# Reading a nanobody interface with a bacterial phosphopantetheine-binding protein

The starting design is a 113-residue nanobody (VHH) modelled against a largely helical site on a bacterial phosphopantetheine-binding protein. All structures and effects here come from computer prediction, and real binding may differ.

Target: MQQNKELVRAFFGRFFETGNLTDDLDIFKAGFVNSLFAMQLIGWIEKNFSTTVSDEDLNLANFNSVNAIANFIERKGV

Starting design: QVQLVESGGGLVQPGRSLRLSCAASGYTISGPVAAWYRQAPGKQRELVASIFGDGFTNYADSVKGRFTISRDNGKNTVYLQMNSLKPEDTAVYYCNVAGEKYWGQGTQVTVSS

Numbering is sequential along each chain and follows no antibody scheme. The binder's CDR1 lies against target L7 and N48 to S50, while CDR2 meets target A10, R14, W44 and N48. CDR3 reaches target F49 and the N-terminus, and framework residues Y37, L47 and W103 add contacts along the target's first helix and the residue just before it.

Each step mutates the binder and is compared with the parent, the best design so far.

## Step 1

Is G to L at position 99 predicted to harm or help the complex?

Result: Harm, by a large margin. G99 in CDR3 only grazes target N4, L7 and F49, and with leucine no reliable pose emerges. There is probably too little room for a bulky side chain.

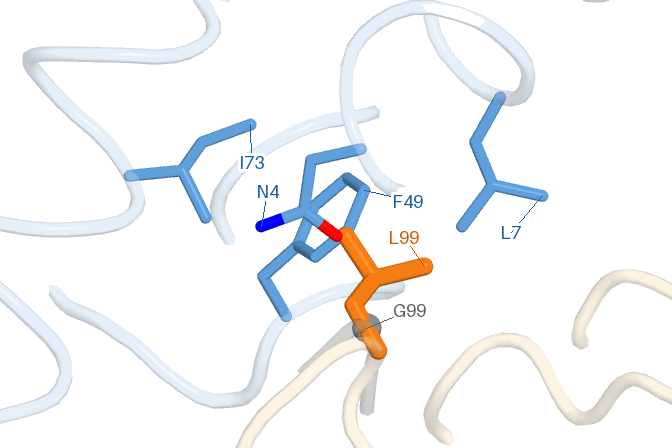
G to L at 99, overlaid on the parent's pose near target N4, L7 and F49, with the old side chain gray, the new one orange and target residues blue. Dashes in these pictures mark polar contacts in a single prediction; the text follows the consensus of the predictions, so the two can differ.

## Step 2

Is V to T at position 33 a good or bad idea for binding?

Result: A bad idea; predicted binding drops. V33 in CDR1 packs against target L7, N48 and F49, and its backbone hydrogen-bonds to N48. Threonine keeps the backbone bonding and adds a bond to N48, but loses F49. A hydroxyl seems a poor substitute for a methyl in this hydrophobic spot.

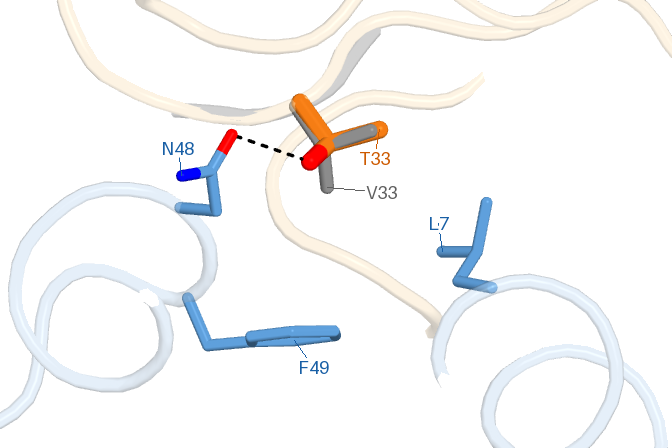
V to T at 33, beside target L7, N48 and F49.

## Step 3

Up, down or flat: where does V to G at position 33 send predicted binding?

Result: Down, steeply. The model cannot place the binder with confidence. Glycine removes the side chain that meets target L7, N48 and F49, which again suggests that nonpolar packing matters here.

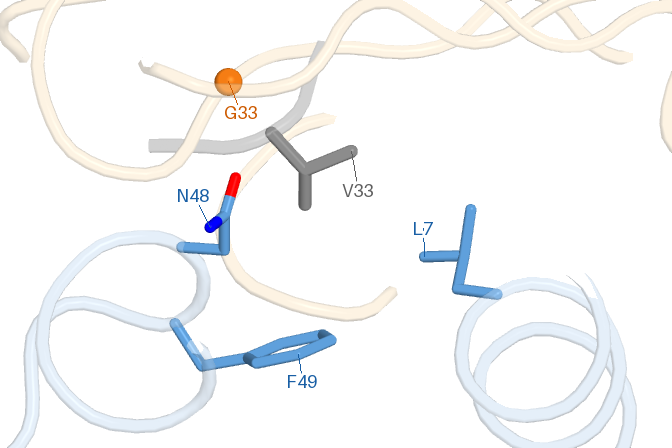
V to G at 33, overlaid on the parent's pose beside target L7, N48 and F49.

## Step 4

Does F to K at position 52 impair predicted binding?

Result: Yes, severely. F52 in CDR2 rests against target A10, W44 and N48, whereas the lysine variant has no dependable pose. Its positive charge would sit near target R14, so repulsion is a plausible cause.

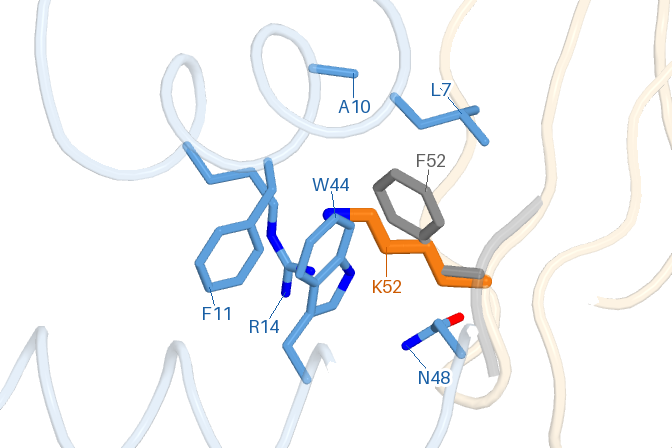
F to K at 52, overlaid on the parent's pose near target A10, R14, W44 and N48.

## Step 5

Does K to T at position 101 give the target a stronger partner than the parent?

Result: No, a roughly equivalent one in the prediction, so the parent stays. K101 in CDR3 only brushes target S50 and G77, and threonine makes no lasting contact. Neighbouring binder E100 loses hold of target M1 and Q2, apparently at little cost.

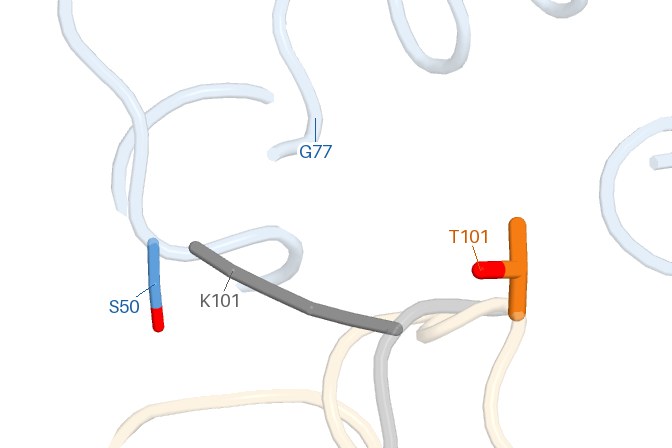
K to T at 101, near target S50 and G77.

## Step 6

Are F to P at position 56 and G to L at position 99 together a help, a hindrance or neither?

Result: A major predicted hindrance, with no reliable pose. Proline removes the CDR2 ring that lies against target R14. However, leucine at 99 is very damaging alone, so the proline's effect cannot be separated out.

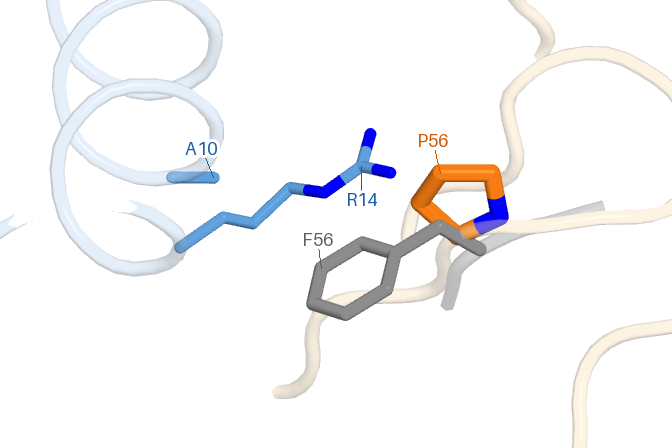
F to P at 56, overlaid on the parent's pose near target A10 and R14.

## Step 7

Is G to S at position 99 expected to harm or help the complex?

Result: Harm. Where glycine hardly touches the target, serine hydrogen-bonds to N4 and packs against F49. But binder E100 loses its packing on target M1 and its bonds to the Q2 and Q3 backbone. Like leucine, though less drastically, serine may crowd or reshape a loop that suits glycine.

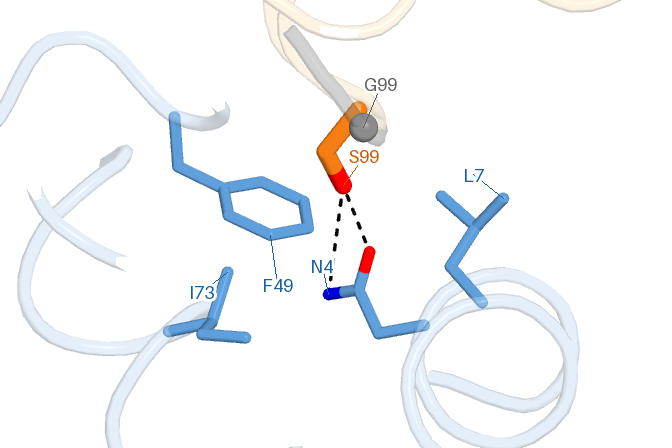
G to S at 99, near target N4, L7 and F49.

## Step 8

Is combining P to T at position 32 with D to W at position 54 a good or bad idea?

Result: A bad idea; predicted binding falls sharply and the pose becomes uncertain. P32 in CDR1 only skims target K47, N48 and S50, while D54 in CDR2 forms a salt bridge with target R14. Losing that charge pair is a likely cause, but neither mutation is isolated.

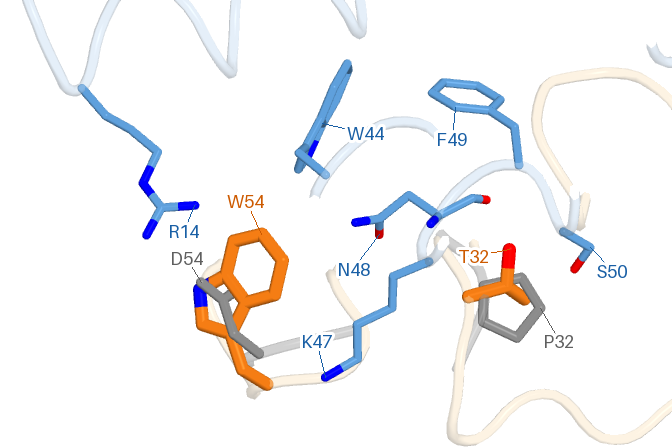
P to T at 32 and D to W at 54, overlaid on the parent's pose near target R14, K47, N48 and S50.

## Step 9

Up, down or flat: where does S to D at position 50 send predicted binding?

Result: Far down, with no convincing pose. The binder's S50, in CDR2, makes only slight contact with target L7. Aspartate may force a charge against that hydrophobic side chain, where shedding water is costly.

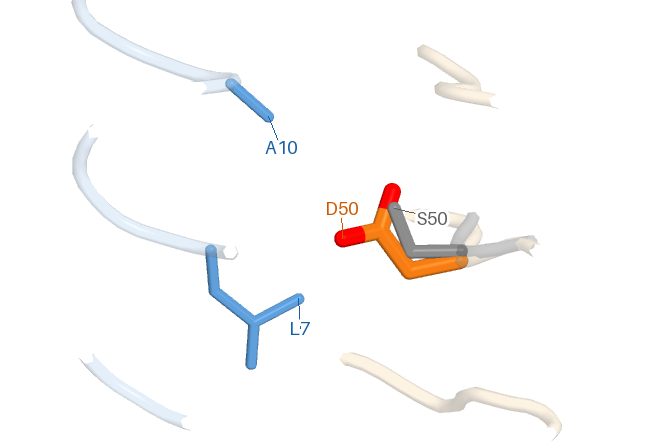
S to D at binder position 50, overlaid on the parent's pose near target L7 and A10.

## Step 10

Do P to R at position 32 and F to E at position 52 together impair predicted binding?

Result: No, they improve it, and this variant becomes the parent. R32 replaces proline's glancing contacts with packing against target N48 and S50 and hydrogen bonds to S50 and the K47 backbone. E52 gives up phenylalanine's packing on target A10 and N48, but stays against W44, hydrogen-bonds to it and forms a salt bridge with R14.

Elsewhere, the backbone of binder L47 gains a bond to target E6, and binder E100 releases target M1 and Q2. Both new side chains appear to suit their polar neighbours, but the gain belongs to the pair.

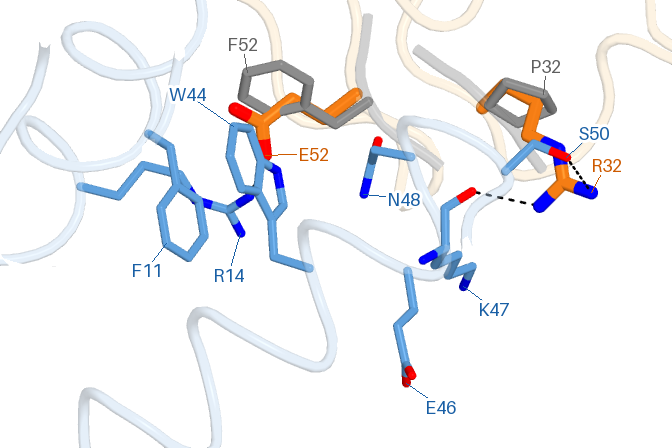
P to R at 32 and F to E at 52, among target R14, W44, K47, N48 and S50.

## Step 11

Does E to W at position 52 give the target a stronger partner than the parent?

Result: No, a weaker one is predicted. Tryptophan packs broadly against target L7, F11, W44, N48 and F49, but gives up the R14 salt bridge and the W44 hydrogen bond. Taken with the lysine result, this suggests that complementary charge matters more here than bulk.

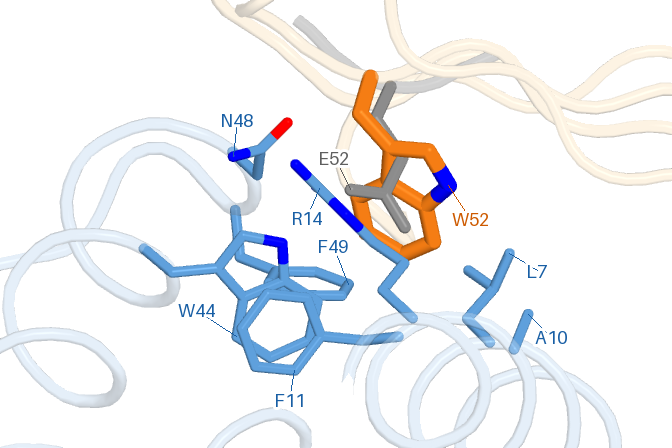
E to W at 52, among target L7, F11, R14, W44, N48 and F49.

## Step 12

Is D to L at position 54 a help, a hindrance or neither?

Result: A large predicted hindrance, leaving no dependable pose. Leucine cannot replace aspartate's salt bridge to target R14. This mutation stands alone, so it supports a need for the acid at 54 even with E52 present.

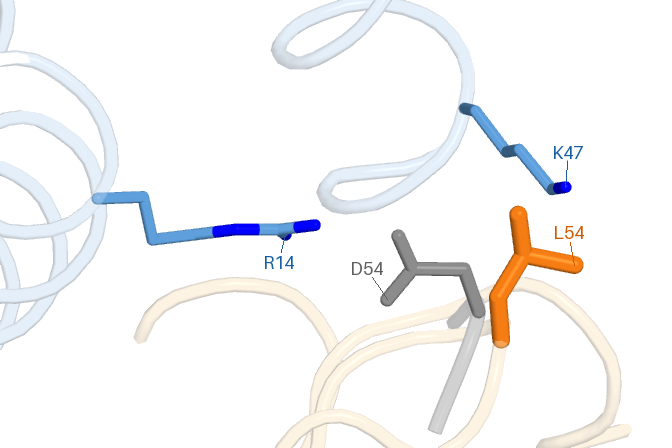
D to L at 54, overlaid on the parent's pose near target R14 and K47.

## Step 13

Is F to D at position 56 predicted to harm or help the complex?

Result: Harm, and greatly; the binder no longer settles into a clear pose. Aspartate might seem a natural partner for target R14, but it removes the ring that packs against that arginine. It may also concentrate too much negative charge beside binder E52 and D54.

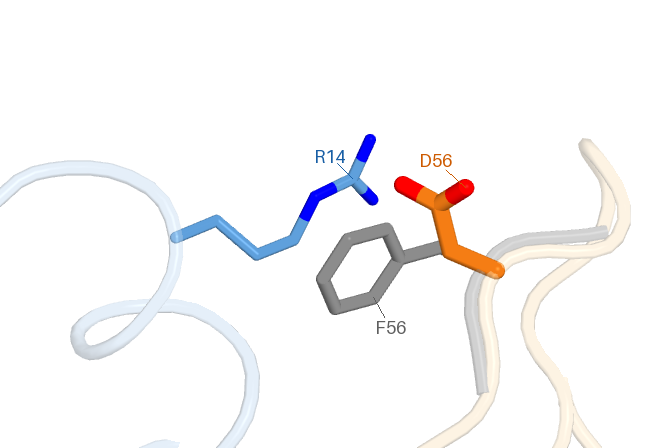
F to D at 56, overlaid on the parent's pose beside target R14.

## Step 14

Is combining N to H at position 58 with A to G at position 98 a good or bad idea?

Result: Neither, really. Predicted binding holds steady, and the parent stays. In CDR2, histidine packs against target A10 just as asparagine does. In CDR3, glycine reduces alanine's packing on target F49 to a light touch on N48 and F49. Binder R32 also loses its bond to the target's K47 backbone. Both mutations may be mild, or they may offset each other.

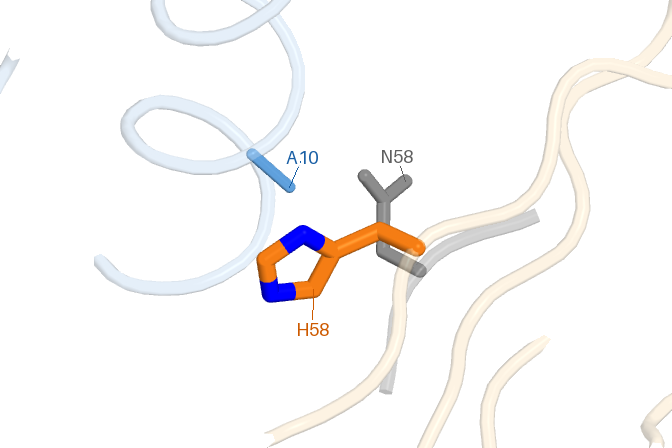
N to H at 58, beside target A10.

## Step 15

Up, down or flat: where does Y to L at position 27 send predicted binding?

Result: Flat, so the mutation is not kept. Y27 in CDR1 hydrogen-bonds to target S50 in the starting design but only grazes it in this parent, and leucine makes no stable contact. Binder R32 again loses its bond to target K47, which therefore looks dispensable.

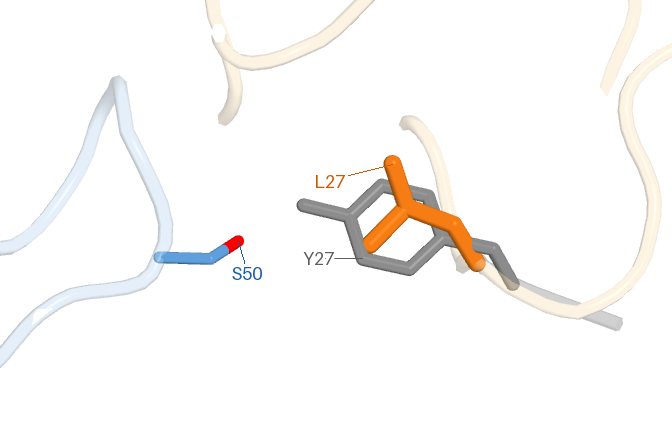
Y to L at 27, near target S50.

## Step 16

Does E to Q at position 100 impair predicted binding?

Result: No, it improves it, and the variant becomes the parent. E100 has no persistent target contact by this stage. With glutamine, the backbones of binder residues 99 and 100 hydrogen-bond to target Q3, while binder K101 bonds to the target's E74 backbone and packs against V78. Binder R32 loses its bond to target K47, and binder Y37 its packing on target Q3.

The new contacts do not use the glutamine side chain, so removing the charge may work indirectly, by letting CDR3 settle differently.

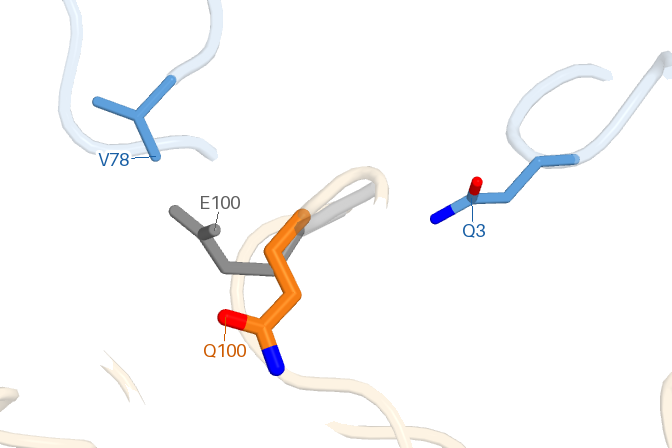
E to Q at 100, near target Q3 and V78.

## Step 17

Does R to D at position 32 give the target a stronger partner than the parent?

Result: No, a far weaker one is predicted. Aspartate still hydrogen-bonds to target S50 but lacks arginine's packing against N48 and S50. Binder Y37 regains its packing on target Q3, yet CDR3 loses its bonds to target Q3 and E74. The shorter, oppositely charged side chain seems to unsettle the interface well beyond its own position.

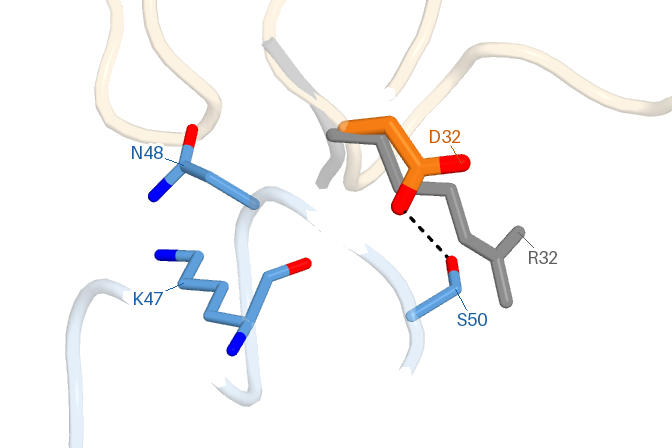
R to D at 32, near target K47, N48 and S50.

## The final design

The best design comes from step 16 and carries P to R at position 32, F to E at position 52 and E to Q at position 100. Its predicted binding is far better than the starting design's, and its interface is modelled with confidence.

Final design: QVQLVESGGGLVQPGRSLRLSCAASGYTISGRVAAWYRQAPGKQRELVASIEGDGFTNYADSVKGRFTISRDNGKNTVYLQMNSLKPEDTAVYYCNVAGQKYWGQGTQVTVSS

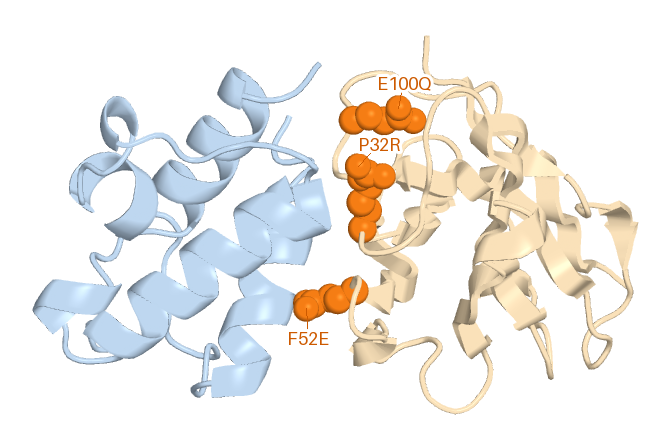
The final complex, with the target pale blue, the binder pale orange and the side chains that differ from the start as orange spheres.

## What this target wants

The predictions favor a hydrophobic valine at binder position 33, packed against target L7 and F49, with its backbone bonded to N48. Around target R14, they favor acids at binder positions 52 and 54 and an aromatic ring at 56. At 32, a long arginine lying along target N48 and S50 does much better than aspartate.

In CDR3, they favor glycine at 99 and neutral glutamine at 100, with the loop reaching target Q3, E74 and V78. Binder positions 27, 58, 98 and 101 look more tolerant, though they are tested only in earlier parents, and 58 and 98 only together.

The predictions argue against adding a side chain at binder position 99, making 33 polar or smaller, and placing lysine at 52 or aspartate at 32, 50 or 56. They also disfavor trading either salt bridge to target R14 for hydrophobic bulk.